Shaping a nanobody against ZapA

How does a binder grip a surface where glutamates and arginines crowd around only a few hydrophobic side chains? That is the problem posed by this largely helical site on the cell division protein ZapA from Ectothiorhodospiraceae. All structures and binding effects described here are computed predictions, not measurements.

The target sequence is: MSQSSEPVRITIMGKEYHVACPPEERADLFASASLIDERMRELRDGGRVVGAERIAVMVALNLAHEKLECQEELERMKKGGADAPERLHALAERIEQNLGRESDTRPNPETGRPPQS

The starting nanobody is: QVQLVESGGGLVQAGGSLRLSCAASGFTFSDFPMAWFRRAPGKEREFVAAILPSGGRTYYTDSVKGRFTISRDHAKNTVSLQMNSLRPEDTAVYYCARAISHHHLDRPEGMDYWGQGTRVTVSA

Modelled complex:
């Protein structure tokens, strides 16, 4: 039993592309093509970017920026791993403040875990 | 069809607070940066704040830093502008807008859809 990379057909903005793709990667390929197609149609419909090439470049730039932002967030999580409980506590306090003075009493998982039901 | 519908405007005394909301529909909200612009009487639209799709980065014009907070809620498809310590100079019609790019968020030309606006009046 062998795997082979056979061309599969994807459609983006009504144009077909043939991409060599092993069977186990095809779901990801179709999801990627769908994502790109959707974003391109949304920008086209907005009317500020004209022409398929310009729309594609804009989508690529936006996706690249999202990737770079994800990489920065990943780096912050690596550096902040030792103090993650403190960051969660700070976030919880901000949420409490945004709900006003009163909130239902609840245990803090790190310091005062309630007994089992 | 894309719609952006602002709400939350009104009359408030200087030093007061208002929270603006923008309900978005007709597109994949989580894919787009969103921005608030404003137009004071007799002036052109100016940038107020922007937020990237992740919600992790926000941008503000200098005159509102520390007083205004932009946020977004992907479950409700809304973007909000919390405005504190309001000044008479903040009096304007506030517009929600969808950006076409993650860059140049401070320019009206970078927006492809706009809401109808909500009026904010700050009295002395």
């Amino acid at each position: 039993m062998s795997q082979s990379s056979e061309p599969v057909r994807i459609t983006i903005m009504g144009k077909e592309y043939h991409v060599a793709c092993p069977p186990e990667e095809r779901a990801d390929l179709f999801a990627s093509a769908s994502l790109i197609d959707e974003r391109m149609r949304e920008l086209r419909d907005g009317g500020r970017v004209v022409g398929a090439e310009r729309i594609a470049v804009m989508v690529a730039l936006n996706l690249a920026h999202e990737k770079l932002e994800c990489q920065e967030e990943l780096e912050r999580m690596k550096k902040g791993g030792a103090d993650a409980p403190e960051r969660l506590h700070a976030l919880a306090e901000r949420i409490e403040q945004n709900l006003g003075r009163e909130s239902d009493t609840r245990p803090n998982p790190e310091t005062g875990r309630p007994p089992q039901s | 069809q894309v719609q952006l519908v602002e709400s939350g405007g009104g009359l408030v005394q200087a030093g007061g607070s208002l929270r603006l909301s923008c309900a978005a529909s007709g597109f994949t909200f989580s894919d787009f940066p969103m921005a608030w612009f404003r137009r004071a009487p007799g002036k052109e639209r100016e940038f107020v704040a922007a937020i990237l799709p992740s919600g992790g980065r926000t941008y503000y014009t200098d005159s509102v830093k520390g007083r205004f907070t932009i946020s977004r809620d992907h479950a409700k498809n809304t973007v909000s502008l919390q405005m504190n310590s309001l000044r008479p100079e903040d009096t304007a019609v506030y517009y929600c807008a969808r950006a076409i790019s993650h860059h140049h968020l401070d320019r009206p030309e970078g927006m492809d859809y706009w809401g109808q606006g909500t009026r904010v009046t700050v009295s002395a």

Numbering runs sequentially along each chain, not by an antibody scheme. The nanobody's three binding loops are CDR1, CDR2 and CDR3, and each round edits the best design so far and is compared with it.

What happens on changing aspartate 31 to asparagine in CDR1? The edit is predicted to strengthen binding and is kept. Aspartate forms a salt bridge with the target's Arg39 but sits close to its Glu38 and Glu42. Asparagine still rests against Arg39 and hydrogen bonds to both Arg39 and Glu42, so relief from repulsion probably outweighs the lost salt bridge.

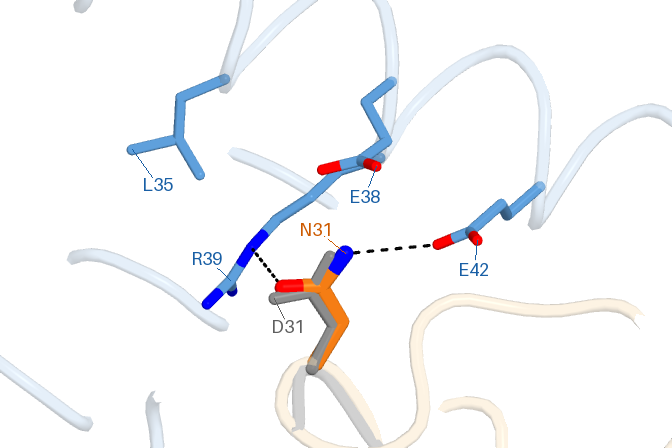
Aspartate 31 (gray) to asparagine (orange) beside target Glu38, Arg39 and Glu42 (blue), with the old binder laid onto the new pose. The close-ups each come from a single predicted structure, whose polar contacts are dashed; the discussion ignores those that don't recur across predictions.

How does serine 54 to aspartate fare in CDR2? It scores far below the best design so far, and serine stays. Serine only grazes the target's Glu69, and the variant yields no reliable pose. Repulsion between neighboring carboxylates is a plausible cause.

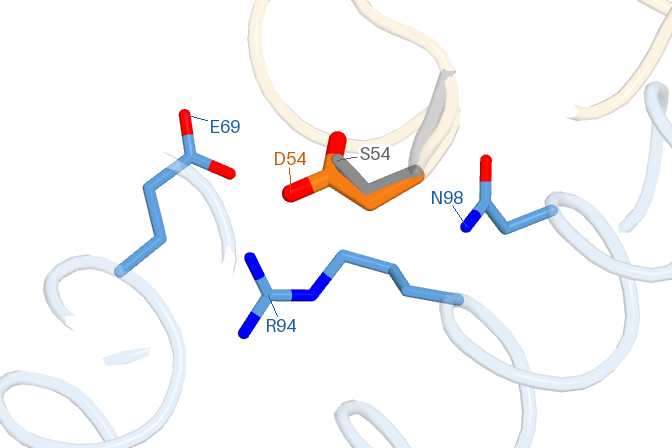
Serine 54 to aspartate near target Glu69, with the variant laid onto the earlier pose.

What about aspartate 112 to threonine in CDR3? The calculation strongly disfavors it, so it is dropped. Aspartate lies against the target's Gly46 and Arg48, whereas the variant cannot be placed with confidence. Threonine's branched shape may fit poorly, or the negative charge may matter near arginine.

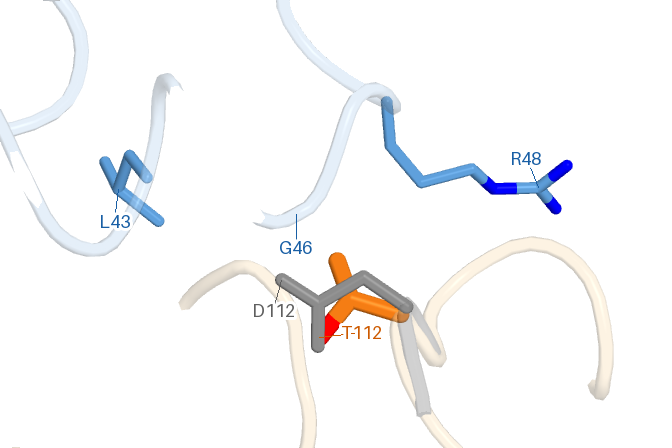
Aspartate 112 to threonine near target Gly46 and Arg48, with the variant laid onto the earlier pose.

Next door, what does tyrosine 113 to histidine do? It comes out far behind in the prediction, and tyrosine remains. Tyrosine hydrogen bonds to the backbone of the target's Asp45 and covers Gly46. Histidine merely brushes Gly46, apparently too short to do either job.

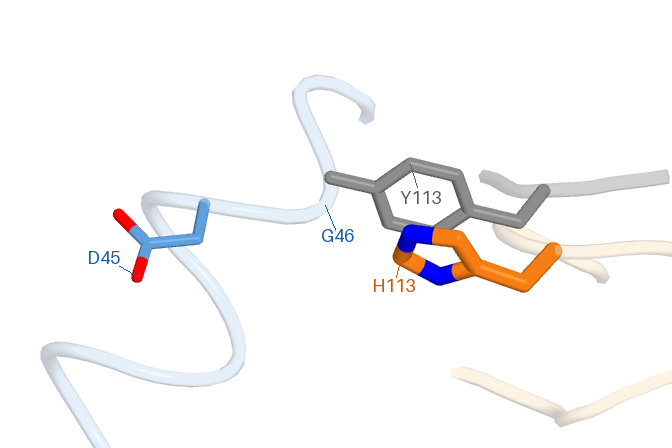
Tyrosine 113 to histidine beside target Asp45 and Gly46.

What follows from changing isoleucine 100 to glutamate in CDR3? This is predicted to weaken binding greatly and is discarded. Isoleucine nestles against the target's Leu43 and Arg48 while its backbone hydrogen bonds to Asn62. No trustworthy pose emerges with glutamate, perhaps because burying a charge beside leucine costs more than the nearby arginine can repay.

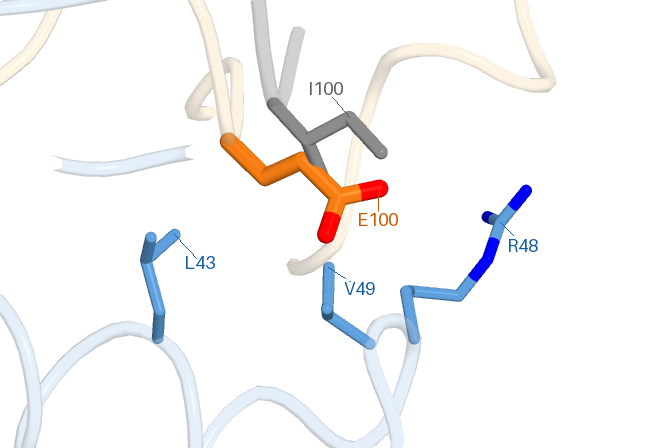
Isoleucine 100 to glutamate with target Leu43, Arg48 and Val49.

Back in CDR2, how does leucine 52 to arginine compare? It scores about level, so leucine stays. Leucine skims the target's His65 and Glu69. Arginine leans on His65, hydrogen bonds to it and forms a salt bridge with Glu69, but the pose shifts and the binder's Thr28 loses its packing against target Glu38. That loss, or the cost of stripping water from the charges, may cancel the gains.

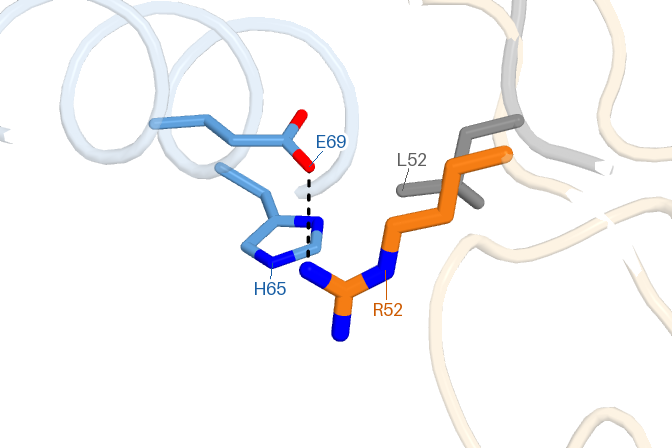
Leucine 52 to arginine beside target His65 and Glu69.

What is the effect of histidine 102 to tyrosine in CDR3? The edit is computed to be favorable and is carried forward. Both rings lie against the target's Asn62, His65 and Glu66. Tyrosine retains a hydrogen bond to Glu66 but gives up the one to His65. Its larger ring may fit the shifted pose better, though the contacts alone do not explain the gain.

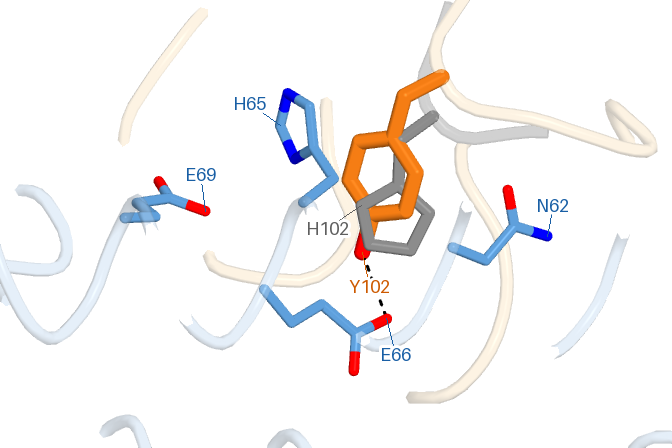
Histidine 102 to tyrosine among target Asn62, His65 and Glu66.

Where does phenylalanine 32 to valine, in CDR1, land? It scores far below the best design so far and is set aside. Phenylalanine presses against the target's Glu42, and with valine the pose becomes uncertain. A short, branched side chain probably cannot fill the space the ring occupies.

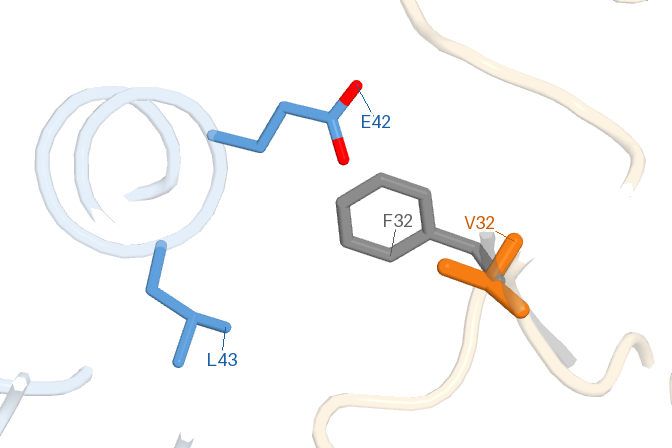
Phenylalanine 32 to valine near target Glu42 and Leu43.

What if the edit is serine 54 to isoleucine? The prediction is essentially unchanged, and serine is retained. By this round serine hydrogen bonds to the target's Glu69. Isoleucine bonds to it through the backbone and packs against Glu66, Glu69 and Cys70. Other binder residues gain contacts with Glu69, but Ile100 leaves target Leu43 and Tyr102 loses its bond to target Glu66, suggesting an even trade.

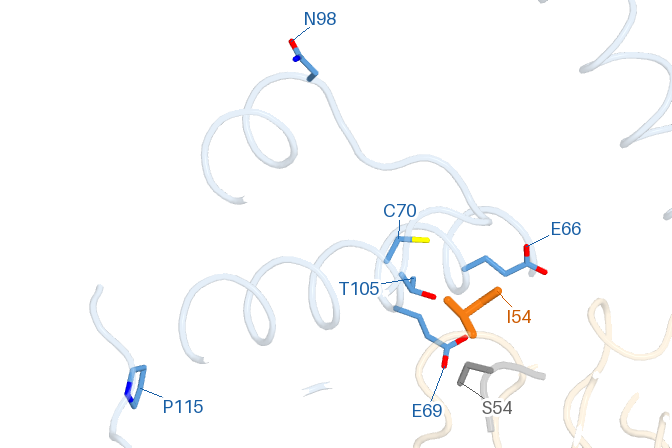
Serine 54 to isoleucine beside target Glu66, Glu69 and Cys70.

How does the design respond to tyrosine 102 to glutamate? The edit is computed to be highly unfavorable, so tyrosine stays. Glutamate touches the same target residues, hydrogen bonding to His65 and, through its own backbone, to Asn62. However, it replaces the bond to Glu66 with a close approach of like charges, which likely dominates.

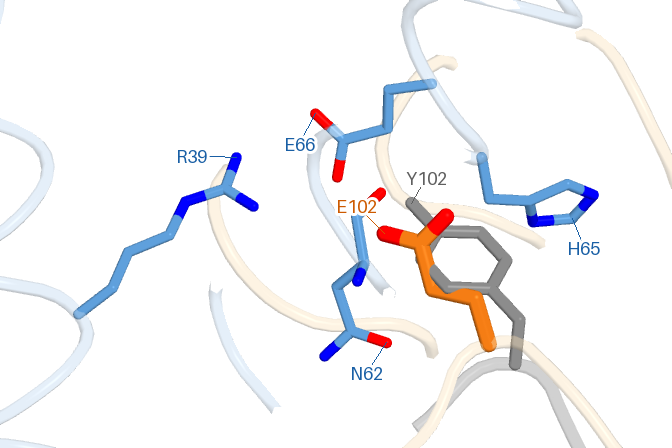
Tyrosine 102 to glutamate among target Asn62, His65 and Glu66.

And serine 101 to phenylalanine, one position earlier? It falls far behind in the prediction and is not kept. Serine makes only faint contact with the target's Met58 and Asn62, while phenylalanine settles against Met58 and Leu61 in a shifted pose. These contacts look chemically reasonable and leave the loss unexplained.

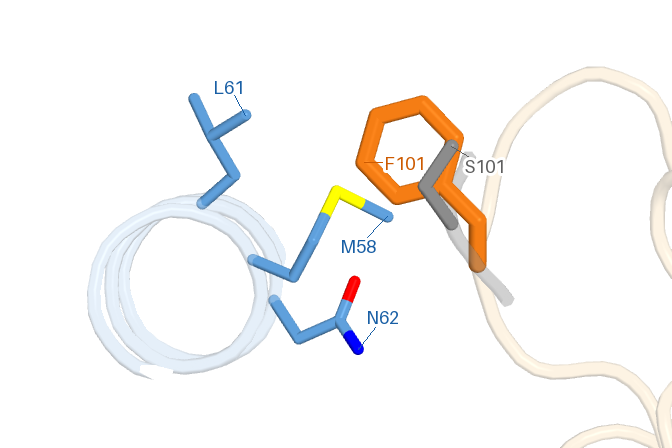
Serine 101 to phenylalanine near target Met58, Leu61 and Asn62.

What comes of proline 53 to tyrosine in CDR2? The calculation disfavors it, and proline remains. Proline has no steady target contact, whereas tyrosine hydrogen bonds to the target's Asn62 and rests against Asn62 and Glu66. Despite further gains elsewhere, the binder's Ile100 loses target Leu43, and its Tyr102 loses the bond to Glu66. Those contacts may be worth more, or proline may help shape the loop.

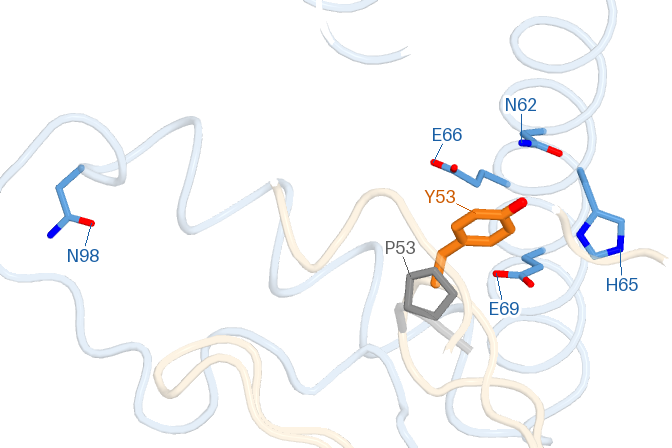
Proline 53 to tyrosine near target Asn62, His65 and Glu66.

What does glutamate 109 to aspartate bring in CDR3? It scores about the same and is not adopted. Both residues hydrogen bond to the target's Arg48 through their backbone, which may be why side-chain length matters little.

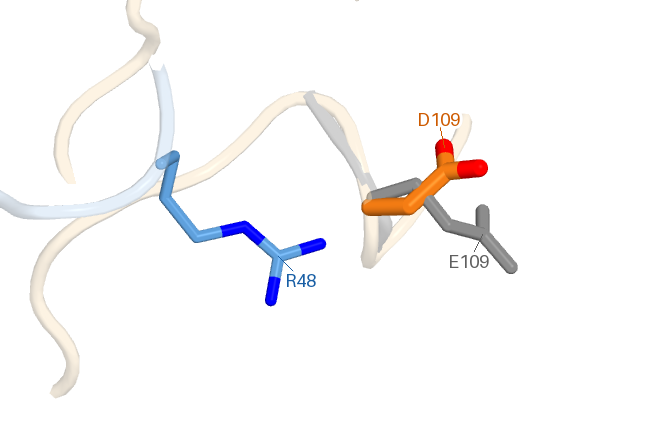
Glutamate 109 to aspartate beside target Arg48, with the old binder laid onto the new pose.

How does leucine 52 to isoleucine turn out? It comes out ahead in the prediction and is kept. A glancing contact with the target's His65 gives way to one with Glu69. As the pose shifts, the backbone of the binder's Met111 gains a hydrogen bond to target Arg48, and the binder's Arg57 no longer sits close to target Arg76. The benefit therefore seems indirect.

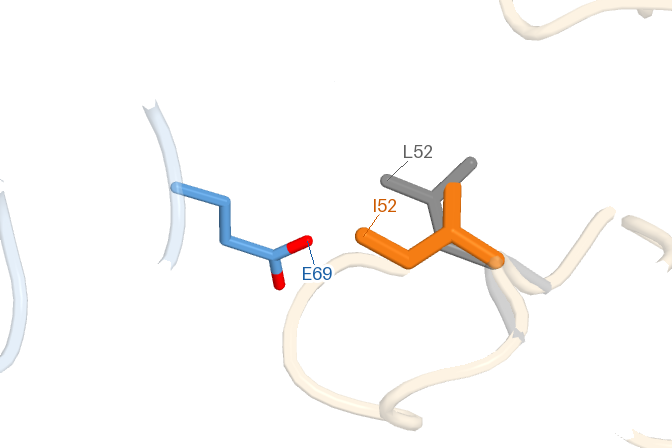
Leucine 52 to isoleucine near target Glu69, with the old binder laid onto the new pose.

What happens with histidine 104 to asparagine in CDR3? The computed effect is roughly neutral, and histidine stays. Histidine lies against the target's terminal Ser117, while asparagine just reaches Gln116. Contact with this possibly mobile chain end appears to count for little.

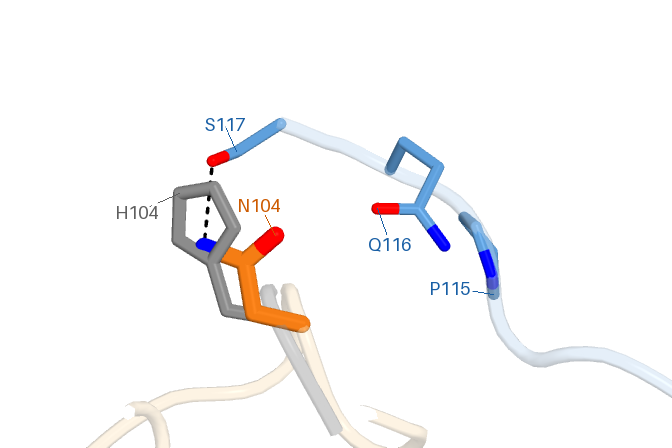
Histidine 104 to asparagine near target Pro115, Gln116 and Ser117.

The best design overall combines aspartate 31 to asparagine, histidine 102 to tyrosine and leucine 52 to isoleucine, and it comes out far ahead of the start in the prediction.

Its sequence is: QVQLVESGGGLVQAGGSLRLSCAASGFTFSNFPMAWFRRAPGKEREFVAAIIPSGGRTYYTDSVKGRFTISRDHAKNTVSLQMNSLRPEDTAVYYCARAISYHHLDRPEGMDYWGQGTRVTVSA

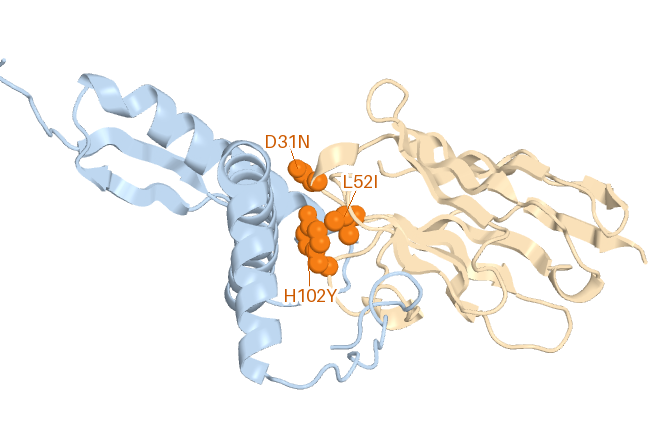
The final complex, with the target pale blue, the binder pale orange and side chains that differ from the start as orange spheres.

What, then, does this target want? In CDR1, the predictions favor a neutral hydrogen-bonding residue, Asn31, facing the target's Arg39 and Glu42, and an aromatic ring, Phe32, against Glu42. In CDR3, they favor hydrophobic Ile100 against target Leu43 and Arg48, and Tyr102 across target Asn62, His65 and Glu66. Around target Gly46, the binder's Asp112 and the long, hydroxyl-tipped Tyr113 are strongly preferred to the replacements tried. In CDR2, branched Ile52 and Pro53 are favored, while position 54 accepts either serine or isoleucine.

The predictions argue against negative charge at binder positions 31, 54, 100 and 102, smaller side chains at 32 and 113, and bulky rings at 53 and 101. They favor preserving the existing packing and keeping like charges apart over simply adding contacts.